Scientist: The target is a four helix bundle protein from Prevotellaceae: MNDFYYKKLDAYKIAKEFTIYVYSLIRKFPPFEQYALCDQLRRATVSVPSNIAEGMGRMAIKERVHFLEISYASMTEALCQLDISESLGYITLEELQNAEEISDRLGRVMSGLRKSLNDKLNINQG

The starting antibody Fv is: VH: EVQLVQSGAEVKKPGSSVKVSCKASGGNFELYAINWVRQAPGQGLEWMGGIIAISGSTNYAQKFQGRVTITADESTSTAYMELSSLRSEDTAVYFCARSEQFNSSDFEIWGQGTMVTVSS VL: QSVLTQPPSASGTPGLRVTISCSGSSSNIGRSYVNWYQHLPGTAPKLLIHSNNQRPSGVPDRFSGSKSGTSASLAISGLQSEDEADYYCAARDRSIKSNVFGGGTKLTVL

In silico complex, binder last:
Amino acid sequence: MNDFYYKKLDAYKIAKEFTIYVYSLIRKFPPFEQYALCDQLRRATVSVPSNIAEGMGRMAIKERVHFLEISYASMTEALCQLDISESLGYITLEELQNAEEISDRLGRVMSGLRKSLNDKLNINQG
Amino acid sequence: EVQLVQSGAEVKKPGSSVKVSCKASGGNFELYAINWVRQAPGQGLEWMGGIIAISGSTNYAQKFQGRVTITADESTSTAYMELSSLRSEDTAVYFCARSEQFNSSDFEIWGQGTMVTVSS
Amino acid sequence: QSVLTQPPSASGTPGLRVTISCSGSSSNIGRSYVNWYQHLPGTAPKLLIHSNNQRPSGVPDRFSGSKSGTSASLAISGLQSEDEADYYCAARDRSIKSNVFGGGTKLTVL
């Protein structure tokens, strides 16, 4: 029942948008990167929505915050790999900037969610 | 084949609101952005804002921030643009247009346009 | 006024070449693809050029686009009377996070 809940979260929806966009870029990478940079980028990118969903399936507020923080770190890792990809010429500067704009929206929403969860955690500890 | 079909012409009084619809044919409505562009008589094209249905994310031109609301209904494959507090200078043809990327300005598919006239 | 600056009008002779300029800044043309539209009054705009210099299917190869620094140009070779229209450049501006159009250029074919 609670699995369906994460699909209504803005953070999950934007993370899904990010993932789909990054996968569209990966399709253009050279074949020799498939088990190197592409593999790392796919893992980091998919981890963003996956950790949001995993966290929202947890009952403990501390665990929800933990998975949200892992998701944020995965987003940062993916952005780092995309920045390297632009420097290597695998994607254009415009494509990198588009990914950065999606991640900026996602980061703001994830930060708001993390604050809301931490507020609940402080109340429950009290 | 993808087509965008807009609602019919409207005549409105100053201070009221208008809501224009844009129905997409073809699949994958949720994966595309719908943008709204207007042209007042004797004026150029002006981007108003857009929405991407998969995330529900919206982006509005600063000029229209606070007066424009763009929404999408995936079940009917329809986007809507509502402009409030209408003035005579809002008289224009309003177009919807589709892009593959939320933040791009390359619109290959356009609606037929909706004339909105604001007069007392 | 318009974030992107175009001459308000241009004219050309049938069979010859005309260019239409579009001037922007580092926050728009300098960092984003430029797109070009042809607009005949009473119709929807038509995408002529996307991604600086790419033609959509069905656009004749006599239309071409280029970009250098913060400026872009649309060129029409072999000019025809049906090319008489309004032409707009468009780009994303990354600083104001908006799509922007140029003011438009009315092309007259003489």

Colleague: Every structure and outcome here is a computed prediction, with nothing measured.

Scientist: Numbering each chain sequentially, what does heavy Q101N do?

Colleague: Heavy Q101 is in CDR-H3, with no contacts to assign because the starting antibody cannot be placed reliably. The variant comes out ahead in the prediction and becomes the working design. The asparagine just grazes target Y21 and N98. A shorter amide may fit more easily, though such faint contacts explain little.

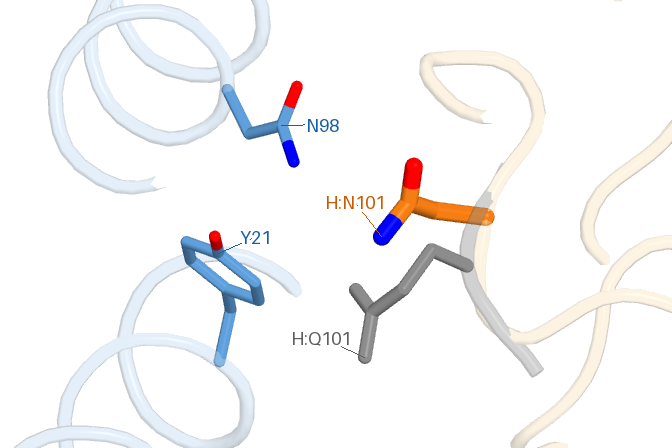
Heavy Q101N beside target Y21 and N98, with the old side chain gray, the new one orange and target residues blue. In every panel, a dashed line is a polar contact in that particular model; some don't hold up in repeat predictions, and the text doesn't count them.

Scientist: What about heavy F102Q with light R31I?

Colleague: Heavy F102, in CDR-H3, rests against target R105, while light R31, in CDR-L1, brushes target Q97. The modelled interaction gets weaker, and the antibody's placement becomes uncertain. Losing either an aromatic surface or a positive charge near an acidic stretch of the target could be responsible.

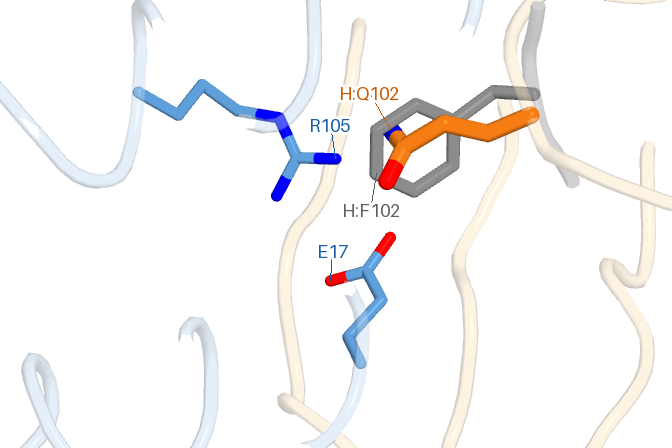
Heavy F102Q with target E17 and R105.

Scientist: And light S32K together with light Y33M?

Colleague: Both CDR-L1 residues meet target E94: S32 only lightly, Y33 through packing and a backbone hydrogen bond. The predicted loss is large, and no dependable pose remains. Lysine might seem suited to a nearby glutamate, but any attraction is evidently too little for this pair.

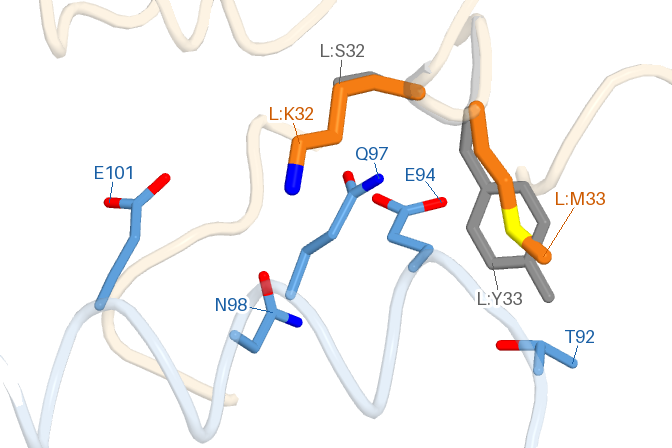
Light S32K and Y33M overlaid on the earlier pose, with target residues including E94 and Q97.

Scientist: How does heavy S57K with light Y33L fare?

Colleague: Heavy S57, in CDR-H2, touches and hydrogen-bonds to target R105, and light Y33 lies against target E94. This variant falls far behind in the prediction, with no settled arrangement. Lysine would bring a positive charge toward the arginine, a plausible penalty, although the leucine may also contribute.

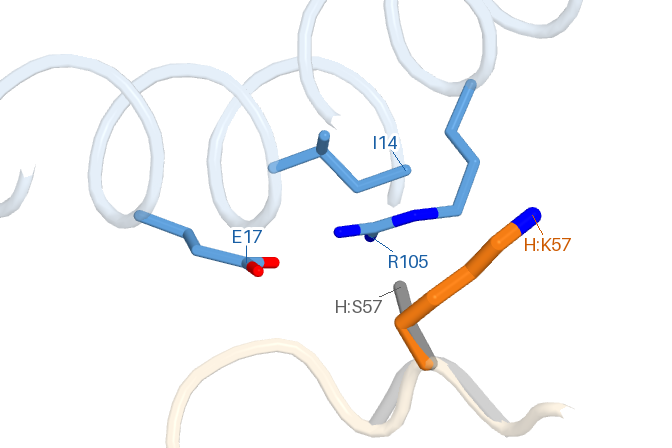
Heavy S57K overlaid on the earlier pose, with target I14, E17 and R105.

Scientist: What happens with light Y33M alone?

Colleague: That isolates the tyrosine at target E94. The modelled interface deteriorates sharply and the pose is no longer trustworthy, so methionine is harmful even without light S32K. A backbone hydrogen bond needs no particular side chain, but a flexible, nonpolar one may hold this loop poorly against the glutamate.

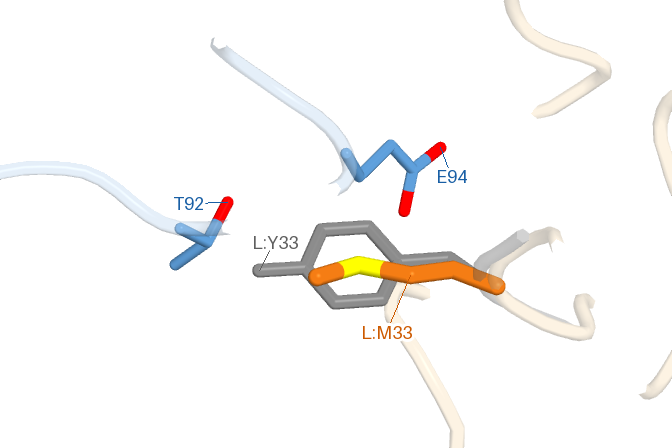
Light Y33M overlaid on the earlier pose, near target T92 and E94.

Scientist: Suppose heavy N101L is paired with light Y33D.

Colleague: Heavy N101 skims target Y21 and N98, and light Y33 still meets target E94. The result is a predicted gain, and both substitutions enter the working design. The leucine just reaches target I20. The aspartate keeps the packing and backbone hydrogen bond with E94, despite their like charges. Light R92 and R94, in CDR-L3, now lie against target E101. Those added contacts may outweigh the repulsion, but neither substitution can take sole credit.

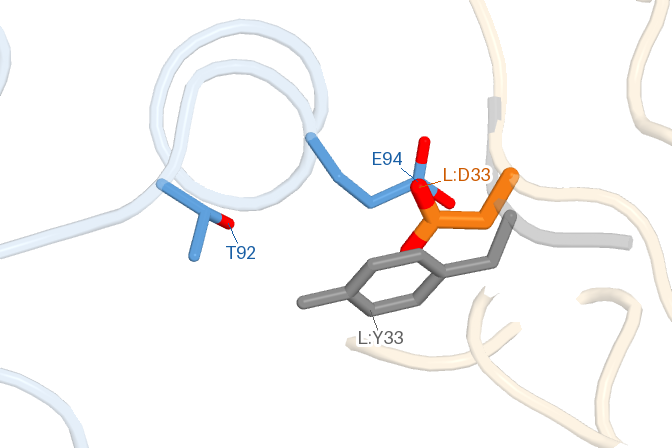
Light Y33D with target T92 and E94.

Scientist: What comes of heavy S57V and light S32Q?

Colleague: Heavy S57 hydrogen-bonds to target R105, and light S32 makes glancing contact with target E94. The modelled interaction gets much weaker, leaving the pose unresolved. Valine has no hydroxyl to offer the arginine, which could explain it, as could crowding by the longer glutamine.

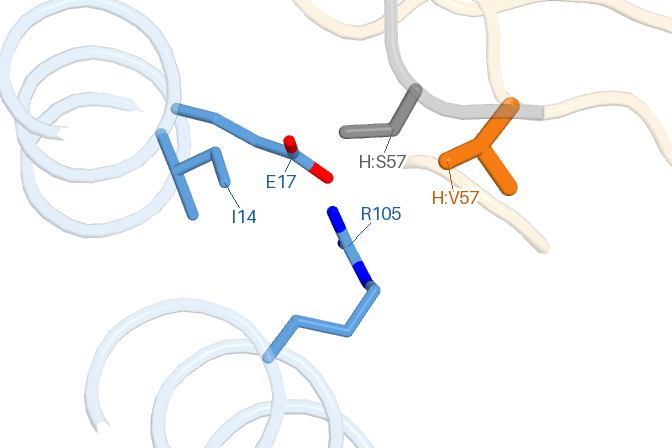
Heavy S57V with target I14, E17 and R105.

Scientist: How about heavy S55T plus heavy F102Y?

Colleague: Heavy S55, in CDR-H2, nestles among target K13, I14 and E17 and hydrogen-bonds to E17. Heavy F102 now leans on target Y21, with a backbone hydrogen bond to target N98. The pair comes out far behind in the prediction, and its contacts cannot be assigned. The additions are only a methyl and a hydroxyl, so at least one site may have little spare room.

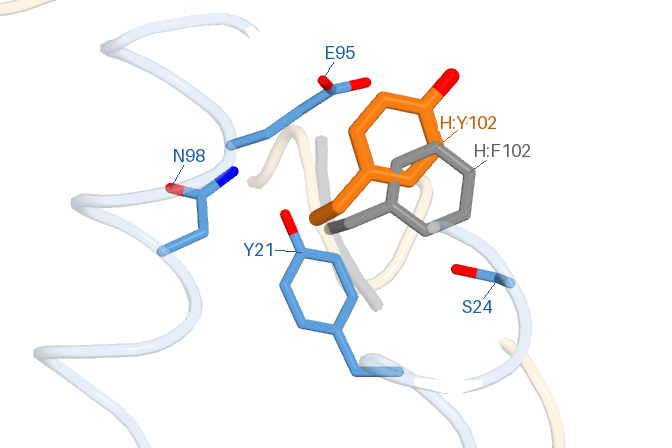
Heavy F102Y overlaid on the earlier pose, with target Y21, S24, E95 and N98.

Scientist: And heavy I52T with heavy A53V?

Colleague: In CDR-H2, I52 sits against target E17, while A53 has no lasting target contact. The modelled interface improves, and both are carried forward. Threonine stays against E17, and valine finds no steady partner. Light R31 gains packing with target Q97, while light R92 and R94 lose theirs with target E101. A smaller, polar neighbor may suit E17 better, though the valine could also be reshaping the loop.

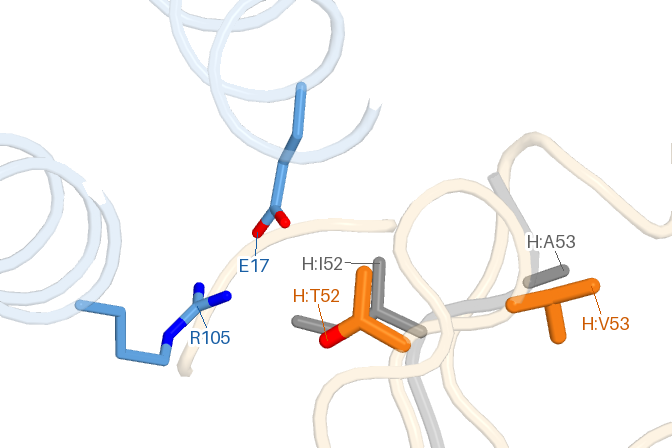
Heavy I52T and A53V with target E17 and R105.

Scientist: What does heavy S55Y do by itself?

Colleague: The serine is still tucked against target K13, I14 and E17, hydrogen-bonded to the glutamate. Replacing it brings a large predicted loss and no credible pose. Tyrosine keeps a hydroxyl, but on a ring that is probably too bulky here.

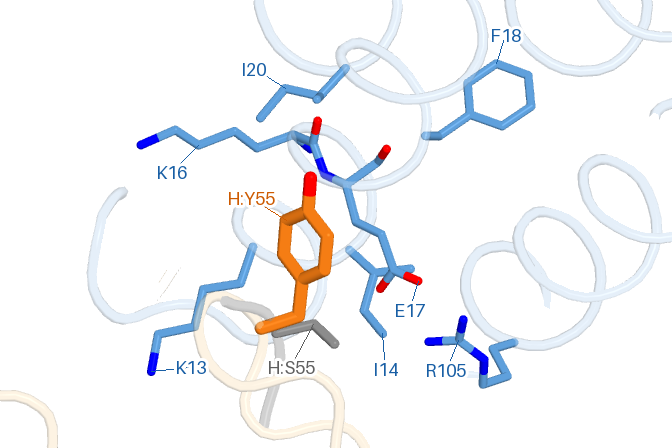
Heavy S55Y overlaid on the earlier pose, with target residues including K13, I14 and E17.

Scientist: What about heavy S99A and heavy S104P?

Colleague: Neither CDR-H3 serine touches the target consistently. The modelled interface deteriorates badly, and the antibody has no clear placement. Direct contacts do not explain this, though a change in loop shape might.

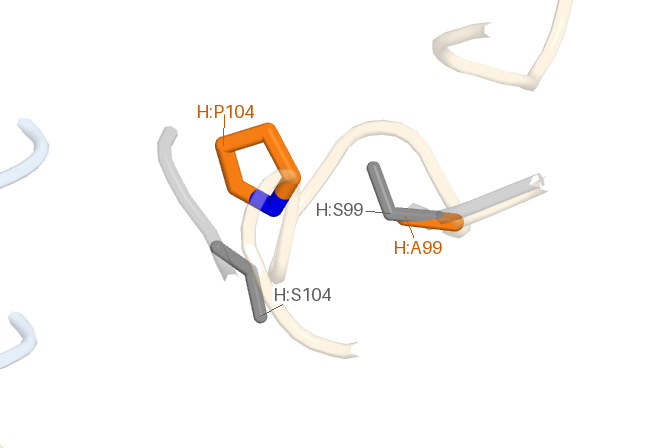
Heavy S99A and S104P overlaid on the earlier pose, with no target residue close enough to draw.

Scientist: And if heavy S104P comes with heavy E108D?

Colleague: Like S104, E108 is in CDR-H3 with no stable target contact. The modelled interaction gets stronger, so the working design takes both. Proline settles against target N98, while the aspartate makes no steady contact. Proline restricts the backbone and may brace the loop. Either heavy S99A drove the previous loss, or E108D helps accommodate the proline; these pairs cannot settle which.

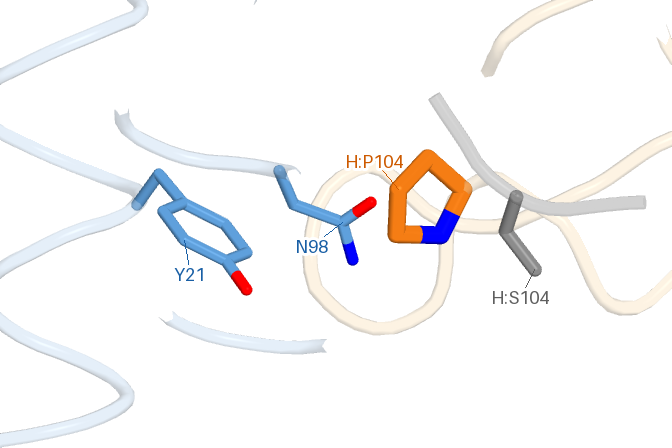
Heavy S104P with target Y21 and N98.

Scientist: Where does heavy S55G with heavy P104A land?

Colleague: Heavy S55 has its contacts with target K13, I14 and E17, and heavy P104 rests on target N98. The variant ends up far behind in the prediction, without a reliable pose. Glycine removes the hydrogen-bonding hydroxyl, and both substitutions allow more backbone motion, so either could unsettle the fit.

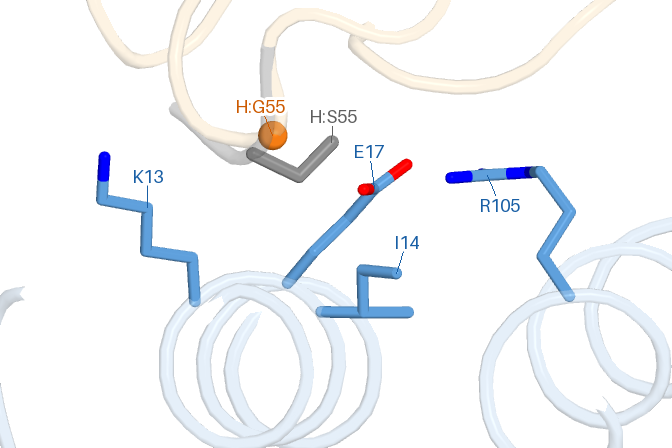
Heavy S55G with target K13, I14, E17 and R105.

Scientist: What follows from heavy Y32D and heavy G56D?

Colleague: Neither Y32 in CDR-H1 nor G56 in CDR-H2 has a persistent target contact. There is a predicted gain, and both are kept. Neither aspartate makes steady contact, so the cause is unclear. Longer-range attraction to the target's lysines and arginines is one possibility.

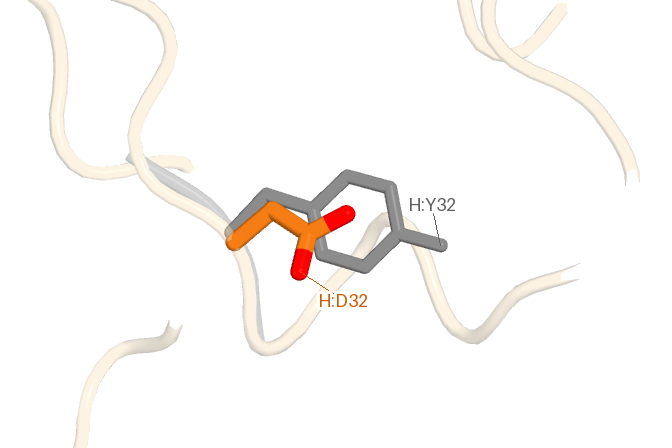
Heavy Y32D, with no target residue close enough to draw.

Scientist: Which design is best overall?

Colleague: This working design, which comes out far ahead of the start in the prediction and has a confidently modelled interface. It carries heavy Y32D, I52T, A53V, G56D, Q101L, S104P and E108D, plus light Y33D.

Its sequence is: VH: EVQLVQSGAEVKKPGSSVKVSCKASGGNFELDAINWVRQAPGQGLEWMGGITVISDSTNYAQKFQGRVTITADESTSTAYMELSSLRSEDTAVYFCARSELFNPSDFDIWGQGTMVTVSS VL: QSVLTQPPSASGTPGLRVTISCSGSSSNIGRSDVNWYQHLPGTAPKLLIHSNNQRPSGVPDRFSGSKSGTSASLAISGLQSEDEADYYCAARDRSIKSNVFGGGTKLTVL

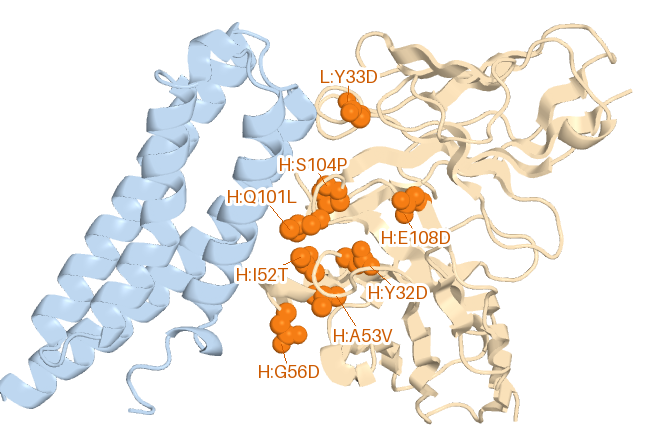
The whole final complex, with the target pale blue, the binder pale orange and side chains that differ from the start as orange spheres.

Scientist: So what does this target want from a binder?

Colleague: The predictions favor small hydroxyl side chains in CDR-H2: heavy S55 hydrogen-bonding to target E17, heavy S57 to target R105, and heavy T52 resting against E17. Nonpolar side chains supply further packing, with heavy I54 on target K16 and E17, heavy L101 on E17 and I20, heavy F102 on I20 and S24, and heavy P104 on N98.

They also favor complementary charges. Light R92 forms a salt bridge with target E101, light R94 with target E94 and E101, light K97 with target D104, and heavy E30 with target K16, although no variant tests these positions. At light 33, tyrosine and aspartate both preserve the backbone hydrogen bond to target E94.

The clearest things to avoid are tyrosine at heavy 55 and methionine at light 33, each a large predicted loss alone. Other replacements of heavy S55, those of heavy S57, S99 and F102 or light R31 and S32, and leucine at light 33 all fall behind in pairs, so the predictions argue against them with less certainty.